# Reading the interface of a minibinder for PanZ

The surface this binder covered on its target, a gammaproteobacterial PanZ acetyltransferase (GNAT) domain-containing protein, combined nonpolar side chains on neighbouring strands with flanking loops that offered charges and exposed backbone. The structures and changes in binding reported here were computational predictions, not measurements.

Target: MPVVAEIVSEPSAQDLIDLKKTYENQDDWLQKAVAGDDMVVAGRFNDRLVCAFVLRNEADHWVLEKLQVREITRRRGVARQTLNSALKTLGFERPISADLSNHPELTDLFTELGFEATNEKTYQWQP

Starting binder: SDEEEVRELWRLYKEEFGEGKGKFYVLVNQFKNARGDPEEQRRLLNVIRAYYERKLAEKRAAQ

Predicted starting complex, target first:
């Protein structure tokens, strides 16, 4: 059973619990991001949210931030599955940039997902 | 129909806010991709309508 990505729009009470466990007590910014022009994207596995990231709205692109896997599910490829599902199925219409300078261990994953380096620290995915 | 309502919301959104990009249009893309699944299309219509109504209310409050 794969992890399936979705845009968090009207989260259930359980979804909110799962997201709070993912981001460890980040209540106010999460609800604002869900309600606003940014997108909260989450991976669902066995009806539970197990990974999430934010696409912050910039004028001509999205900025990927706050990629986080729920602690109990780490080392199961959950981040890869969530990102792959999102990029393939959610219909993003603009480039997505990610700053990986503080996470060099993720550059192989992002390259495999189709991101390309735009400078020494920034990677970009094209729709 | 749900498709007619999404097309009208898309027209209204473009008129009020311009540009065929951003979260509203990602949601419209998802609605189009859900063709053949009327329950999912209805769910997405409700999300799209709510998003449009909130954006419009925010714009009016800023005036």
């Amino acid at each position: 059973m794969p992890v399936v990505a979705e845009i968090v729009s009207e989260p259930s009470a359980q979804d909110l619990i799962d997201l709070k466990k993912t981001y460890e007590n980040q209540d106010d910014w999460l609800q604002k991001a869900v309600a606003g022009d940014d997108m909260v994207v989450a991976g669902r596995f066995n009806d539970r949210l197990v990974c999430a990231f934010v696409l912050r709205n910039e004028a001509d692109h999205w900025v990927l931030e706050k990629l986080q896997v729920r602690e109990i599910t780490r080392r199961r490829g959950v981040a890869r599955q969530t990102l792959n599902s999102a990029l393939k199925t959610l219909g993003f219409e603009r480039p997505i940039s990610a700053d990986l300078s503080n996470h060099p261990e993720l550059t192989d994953l992002f390259t495999e997902l189709g991101f390309e380096a735009t400078n020494e620290k920034t990677y970009q995915w094209q729709p | 129909s749900d498709e007619e309502e999404v097309r009208e919301l898309w027209r209204l959104y473009k008129e009020e806010f311009g540009e065929g990009k951003g979260k509203f249009y990602v949601l419209v893309n998802q609605f189009k991709n859900a063709r053949g699944d009327p329950e999912e299309q209805r769910r997405l219509l409700n999300v799209i309508r709510a998003y449009y109504e909130r954006k419009l209310a925010e714009k009016r409050a800023a005036q």

In the starting model, binder Lys23 on helix 2 hydrogen-bonded to the backbone of target Val34, Gly36 and Asp38 while resting against Asp37 and Met39. Further along, binder Val26 lay against target Met39 and Phe92, and binder Gln30 against target Ile7 and Leu90. On helix 3, binder Tyr51 and Lys55 engaged target Asp37.

Mutations always refer to the binder. Each variant was built on the incumbent, the best design up to that point, and compared with it.

## K23P and V26F

This variant scored far below the incumbent and could not be placed reliably on the target. Proline cannot supply the hydrogen bonds of Lys23 and may strain helix 2, while phenylalanine needs much more room than Val26 did beside target Met39 and Phe92. Either could have been responsible.

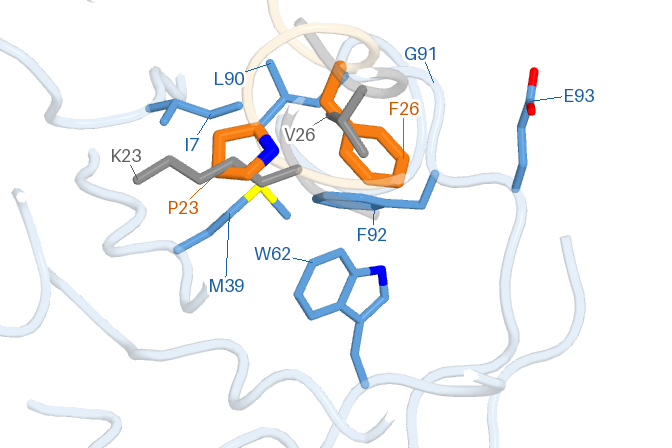
V26F and K23P near target Met39, Trp62 and Phe92, with old side chains in gray, new ones in orange and target residues in blue. The close-ups each come from a single predicted structure, whose polar contacts are dashed; a bond that most other predictions lack is treated as absent in the text.

## Q30V and Y51K

Predicted binding was essentially unchanged, and the incumbent stayed. Val30 only grazed target Ile7 and Leu90, while Lys51 replaced tyrosine's hydrogen bond to target Asp37 with a salt bridge and bonded to the Gly36 backbone. Binder Lys21 and Tyr25 gained polar contacts around target Glu93, but binder Gly22, Asn29 and Arg54 lost hydrogen bonds. The gains and losses may have cancelled.

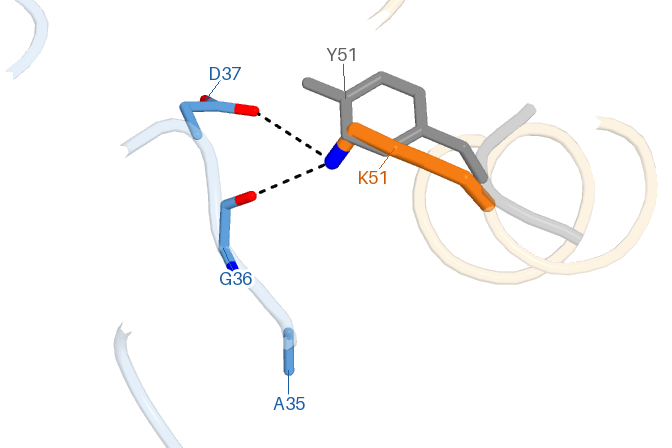
Y51K beside target Ala35, Gly36 and Asp37.

## L27M and K55P

The pair was predicted to destabilize the complex greatly. Leu27 had only brushed target Ile7 and Ser9, and Met27 brushed just Ser9. Pro55 gave up lysine's packing and salt bridge with target Asp37. That loss, plus a proline within helix 3, seemed the likelier cause.

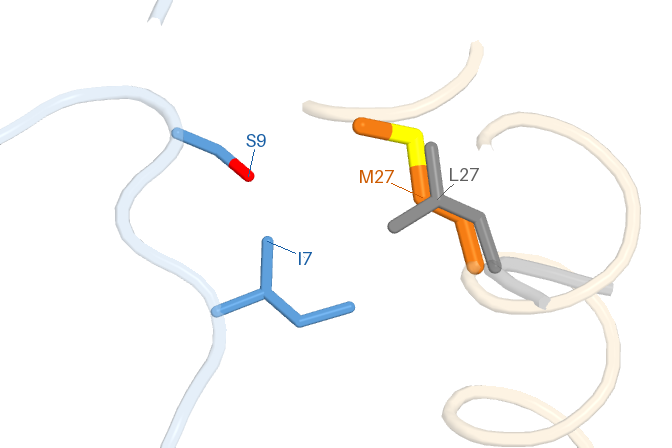
L27M near target Ile7 and Ser9.

## G22Y and K23I

Predicted affinity fell sharply, and the binding pose became uncertain. Isoleucine has no side-chain donor to replace the bonds from Lys23 to the target backbone. Tyrosine also added bulk to the loop where Gly22 had bonded through its own backbone to target Glu93.

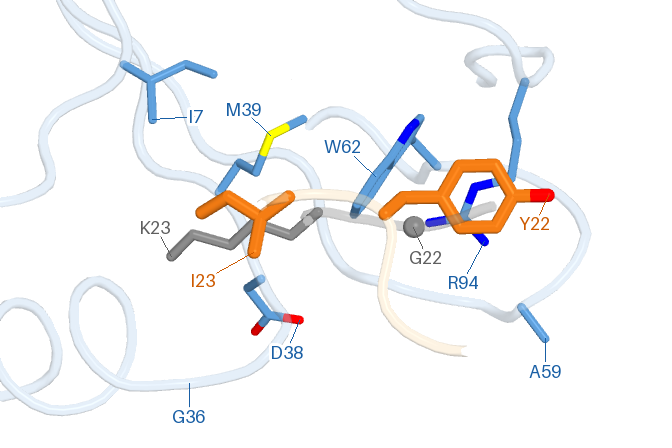
G22Y and K23I with target Gly36, Asp38, Met39 and Arg94.

## K23A and Y51F

This was a much poorer predicted binder, with no dependable pose. Both mutations removed polar groups aimed at the same stretch of target: the Lys23 amine that bonded to the backbone, and the Tyr51 hydroxyl that bonded to Asp37. Their separate costs could not be resolved.

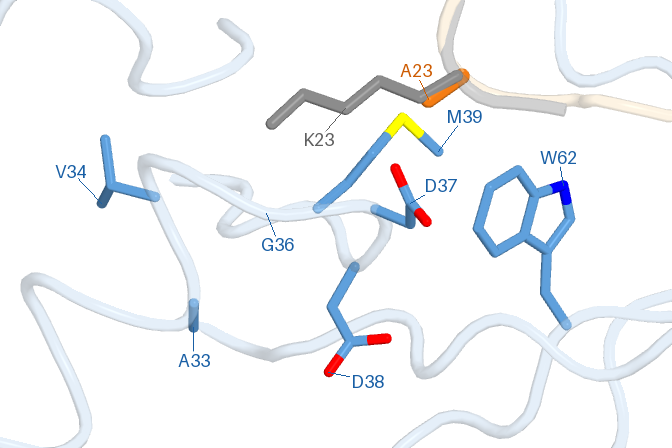
K23A near target Val34, Gly36 and Asp38, with the variant laid onto the earlier design's pose.

## K21Q and K55H

The variant was inferior by the score. Where Lys21 had skimmed the target, Gln21 rested against target Arg94 and made a backbone hydrogen bond to it, though binder Gly22 lost its bond to target Glu93. His55 offered target Asp37 a hydrogen bond in place of a salt bridge. Histidine is mostly neutral, so weaker charge pairing may have contributed.

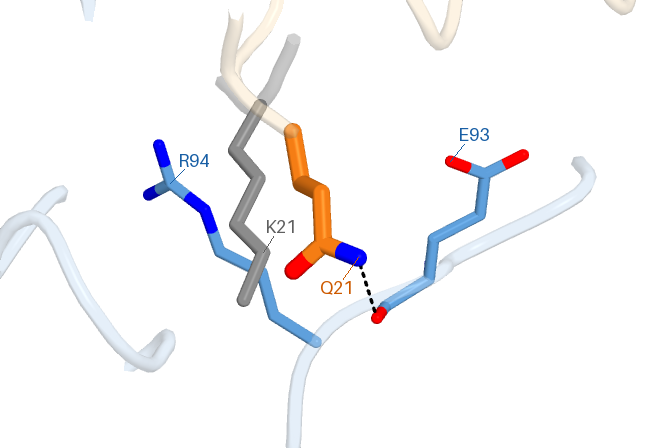
K21Q beside target Glu93 and Arg94.

## G22A and V26T

These mutations scored far below the incumbent and left the docking unresolved. Threonine resembles valine in shape but would bring a hydroxyl to the nonpolar target Met39 and Phe92. Alanine might also have restricted the loop where Gly22 reached target Glu93, since glycine permits backbone angles that other residues resist.

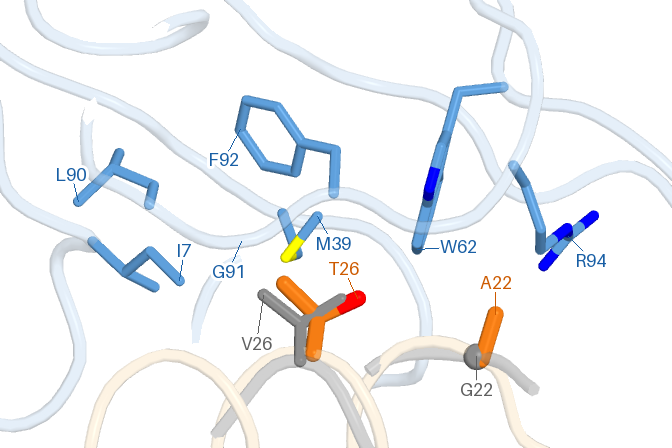
V26T and G22A with target Met39, Phe92 and Arg94.

## K23H and R54E

Predicted affinity dropped steeply, with no trustworthy placement. Histidine is shorter than Lys23 and probably could not reproduce its bonds. Arg54 had touched target Ala35 and bonded to its backbone, whereas glutamate would put a negative charge near target Asp37.

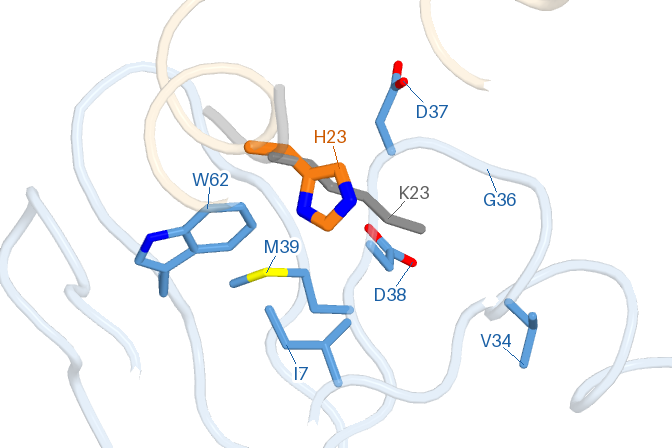
K23H near target Val34, Gly36 and Asp38, with the variant superposed on the earlier design's pose.

## K21V and V26A

This variant scored above the incumbent and replaced it. Val21 settled against target Glu93 and Arg94, which Lys21 had hardly reached, and made a backbone hydrogen bond to Arg94. Ala26 kept the contact with target Met39 but gave up Phe92.

Nearby, binder Leu27 now rested on target Ile7, while binder Gln30 traded its packing there for a bond to the Ile7 backbone and contact with target Glu6. Binder Gly22 lost its bond to target Glu93. The smaller residue at 26 may have let helix 2 reseat, though neither mutation was tested alone.

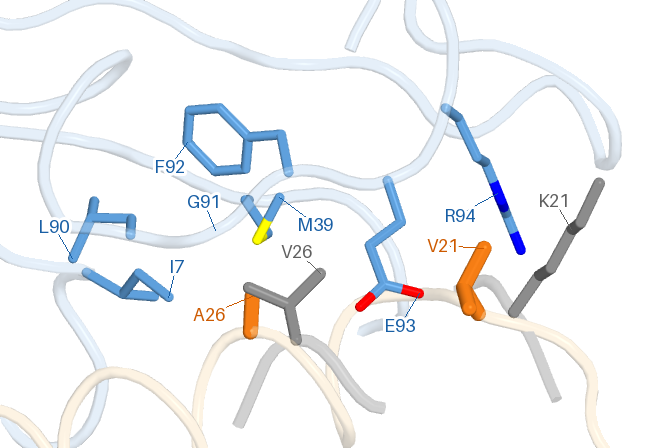
V26A and K21V with target Met39, Phe92, Glu93 and Arg94.

## Q30R and Y51R

The result was far inferior to the new incumbent by the score, and its pose was unreliable. Gln30 had fitted against target Glu6 and Leu90 while bonding to the Ile7 backbone, and Tyr51 had bonded to target Asp37. Arginine's charge would seem to suit these acidic neighbours, so size or geometry may have been the obstacle.

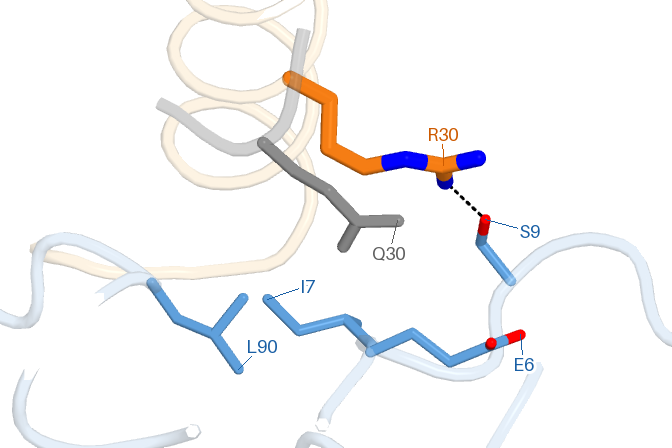
Q30R near target Glu6, Ile7, Ser9 and Leu90.

## N29R and R54P

These changes were predicted to destabilize the complex severely, and no clear pose emerged. Asn29 had only light contact with target Leu90 and Gly91. Arg54 had more to lose, by now bonding to the backbone of target Ala35 and Gly36 and forming a salt bridge with Asp37. Proline would remove those interactions and could distort helix 3.

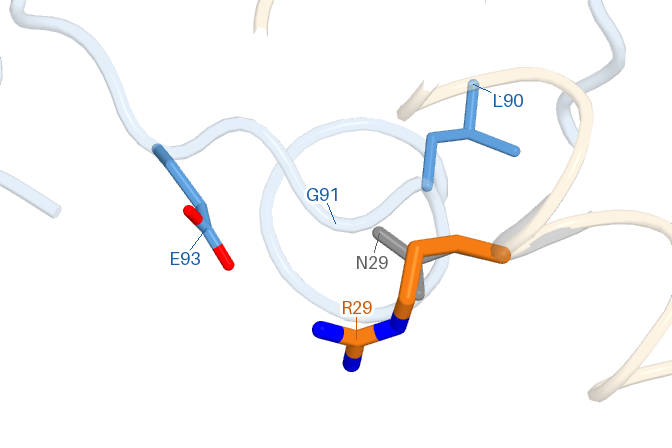
N29R beside target Leu90, Gly91 and Glu93.

## Q30N and R54K

The variant scored far lower, without a credible pose. Both substitutions were conservative, but asparagine may be too short to reach the target Ile7 backbone as Gln30 did. Lysine keeps the charge of Arg54 but lacks the broad guanidinium group that can serve several acceptors around target Gly36.

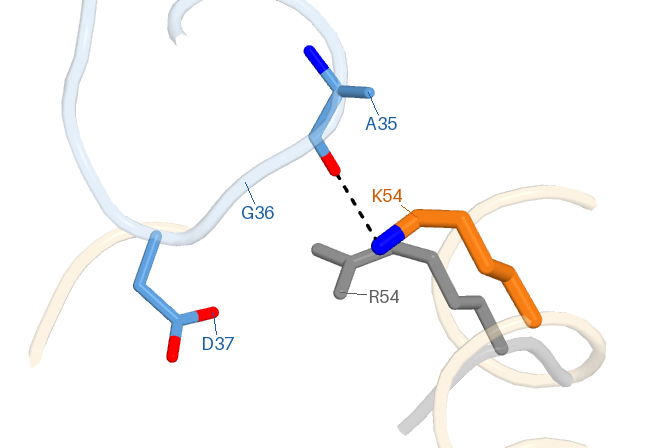
R54K beside target Ala35, Gly36 and Asp37.

## Y25L and R35E

This was a poorer predicted binder. Leu25 still lay against target Glu93 but lost the hydrogen bond Tyr25 had made to it, a plausible cost. Binder position 35, in a loop, had no persistent target contact with either charge, so any effect there was presumably indirect.

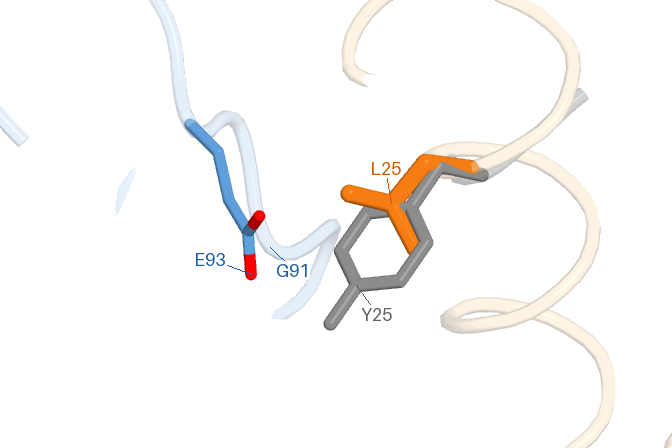
Y25L near target Gly91 and Glu93.

## V47E and K55M

Predicted affinity fell a long way, and the binder's position was uncertain. Val47 had rested against target Ser9 and Glu10, where another glutamate could be repelled. Methionine roughly preserved the length of Lys55 but could not form its salt bridge with target Asp37.

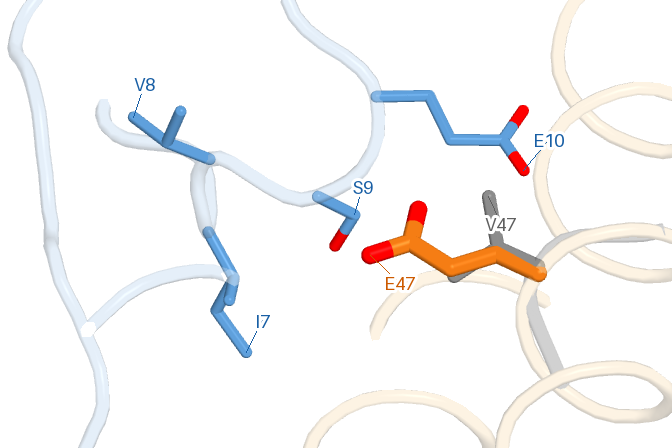
V47E near target Ser9 and Glu10, with the variant laid onto the earlier design's pose.

## K23Q and K55L

The pair was far inferior by the score and yielded no firm pose. Glutamine can donate hydrogen bonds, but lacks the charge and reach that Lys23 brought to the backbone of target Val34, Gly36 and Asp38. Leucine removed a further positive charge beside target Asp37.

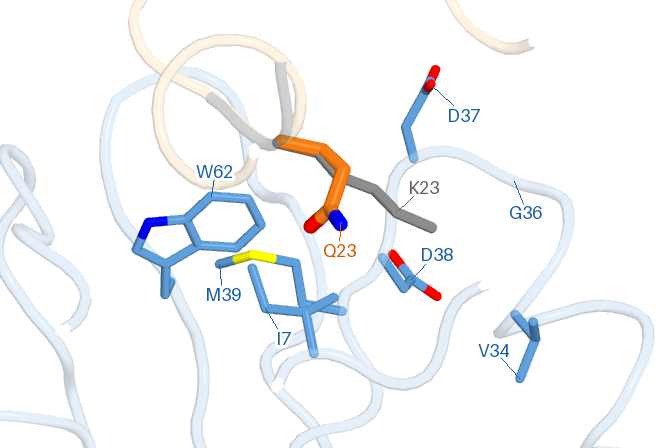
K23Q near target Val34, Gly36 and Asp38, with the variant superposed on the earlier design's pose.

## E19D and G20D

Predicted affinity rose, and this variant became the incumbent. Neither loop position had previously held a lasting target contact. Asp20 now formed a salt bridge with target Arg94, while Asp19 just brushed target Glu93. The new charge pair was the most apparent explanation, although the mutations were not separated.

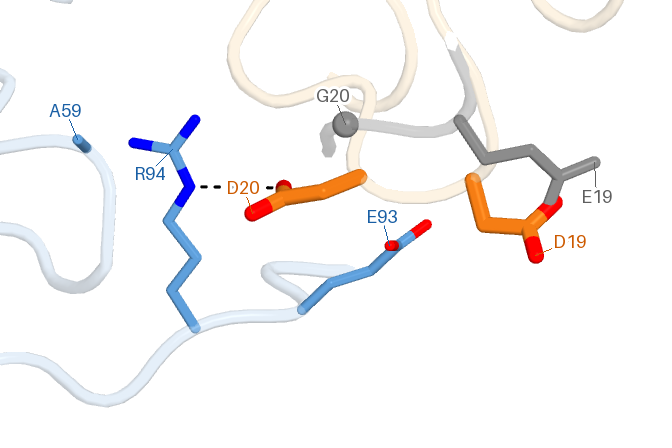
G20D and E19D with target Ala59, Glu93 and Arg94.

## D19F and R43H

This variant scored far below the updated incumbent and could not be docked with confidence. Asp19 had been only marginally in touch with target Glu93, as had binder Arg43 with target Glu10. Such faint contacts did not explain so large a drop.

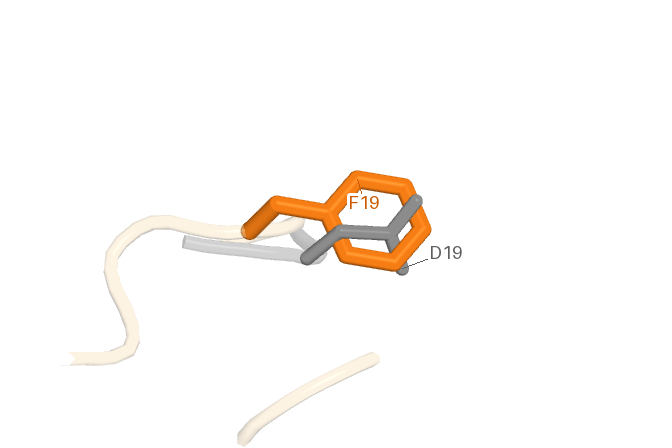
D19F with the variant laid onto the earlier design's pose, where no target residue is close enough to be drawn.

## Y25H and A26Y

The outcome was a much poorer predicted binder. Ala26 had touched only target Met39, whereas Tyr26 also reached Ile7, Trp62, Gly91 and Phe92 and bonded to the Glu93 backbone. However, His25 only grazed target Gly91 and Glu93, where Tyr25 had sat firmly. Binder Leu27 lost its packing against target Ile7, and binder Asn29 lost its packing and hydrogen bond with target Leu90. The large ring at 26 may have gained contacts by displacing the rest of the helix.

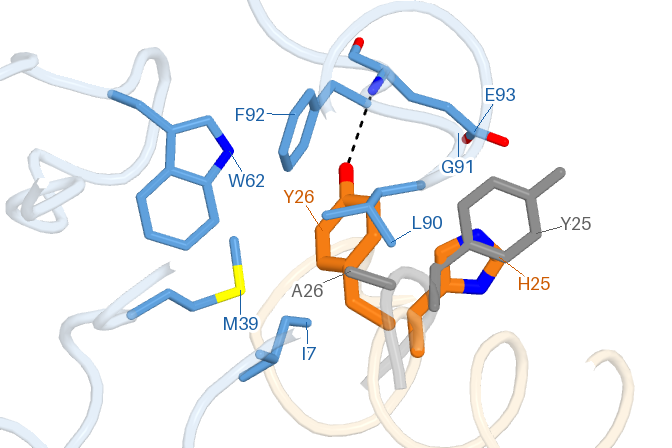
A26Y and Y25H with target Ile7, Met39, Trp62, Phe92 and Glu93.

## R54S and K55L

The mutations were predicted to destabilize the complex strongly, leaving no reliable pose. Together they removed the salt bridges from Arg54 and Lys55 to target Asp37. Serine was also probably too short to replace arginine's bonds to the backbone of target Ala35 and Gly36.

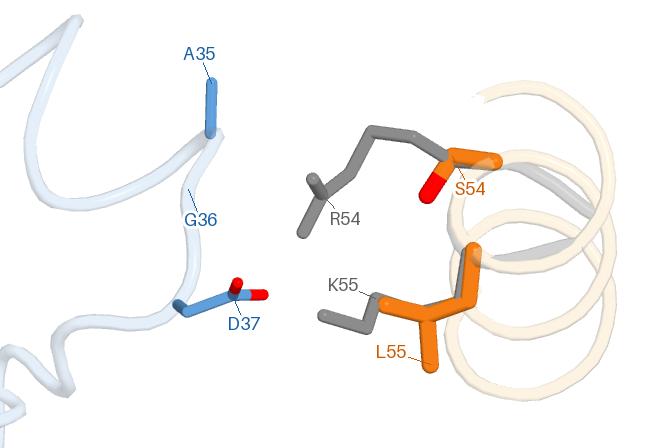
R54S and K55L near target Ala35, Gly36 and Asp37, with the variant laid onto the earlier design's pose.

## What this target wants from a binder

The best design carried E19D, G20D, K21V and V26A. It scored far above the starting binder, and its interface was predicted with confidence.

Final binder: SDEEEVRELWRLYKEEFGDDVGKFYALVNQFKNARGDPEEQRRLLNVIRAYYERKLAEKRAAQ

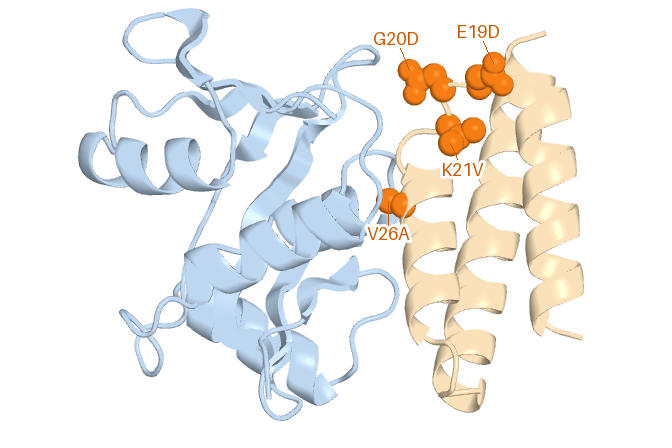
The whole final complex, with the target in pale blue, the binder in pale orange and side chains that differ from the start as orange spheres.

The predictions favored long, positive hydrogen-bond donors around the target's Val34 to Asp38 stretch. Binder Lys23 bonded to its backbone, Arg54 engaged both the backbone and Asp37, and Lys55 paired with Asp37. Every variant altering one of these scored lower, although each also carried a second mutation. Binder Tyr51 added a hydrogen bond to target Asp37, and lysine was tolerated there in one pairing.

Along helix 2, the predictions favored a small Ala26 against target Met39, with Leu27 and Gln30 meeting target Ile7. Binder Tyr25 lay against target Gly91 and Glu93, while binder Asn29 and Asn33 bonded to the backbone of target Leu90 and Thr89, respectively. In the preceding loop, the favored combination included Val21 and an acidic Asp20 facing target Arg94. On helix 3, nonpolar Val47 covered target Ser9 and Glu10.

The predictions argued against proline in the contacting helices, aromatic bulk at binder position 26, replacement of Gly22, and loss of positive charge or added acids near target Asp37 and Glu10. Because mutations came in pairs, these were patterns across variants, and the cost of any single substitution remained uncertain.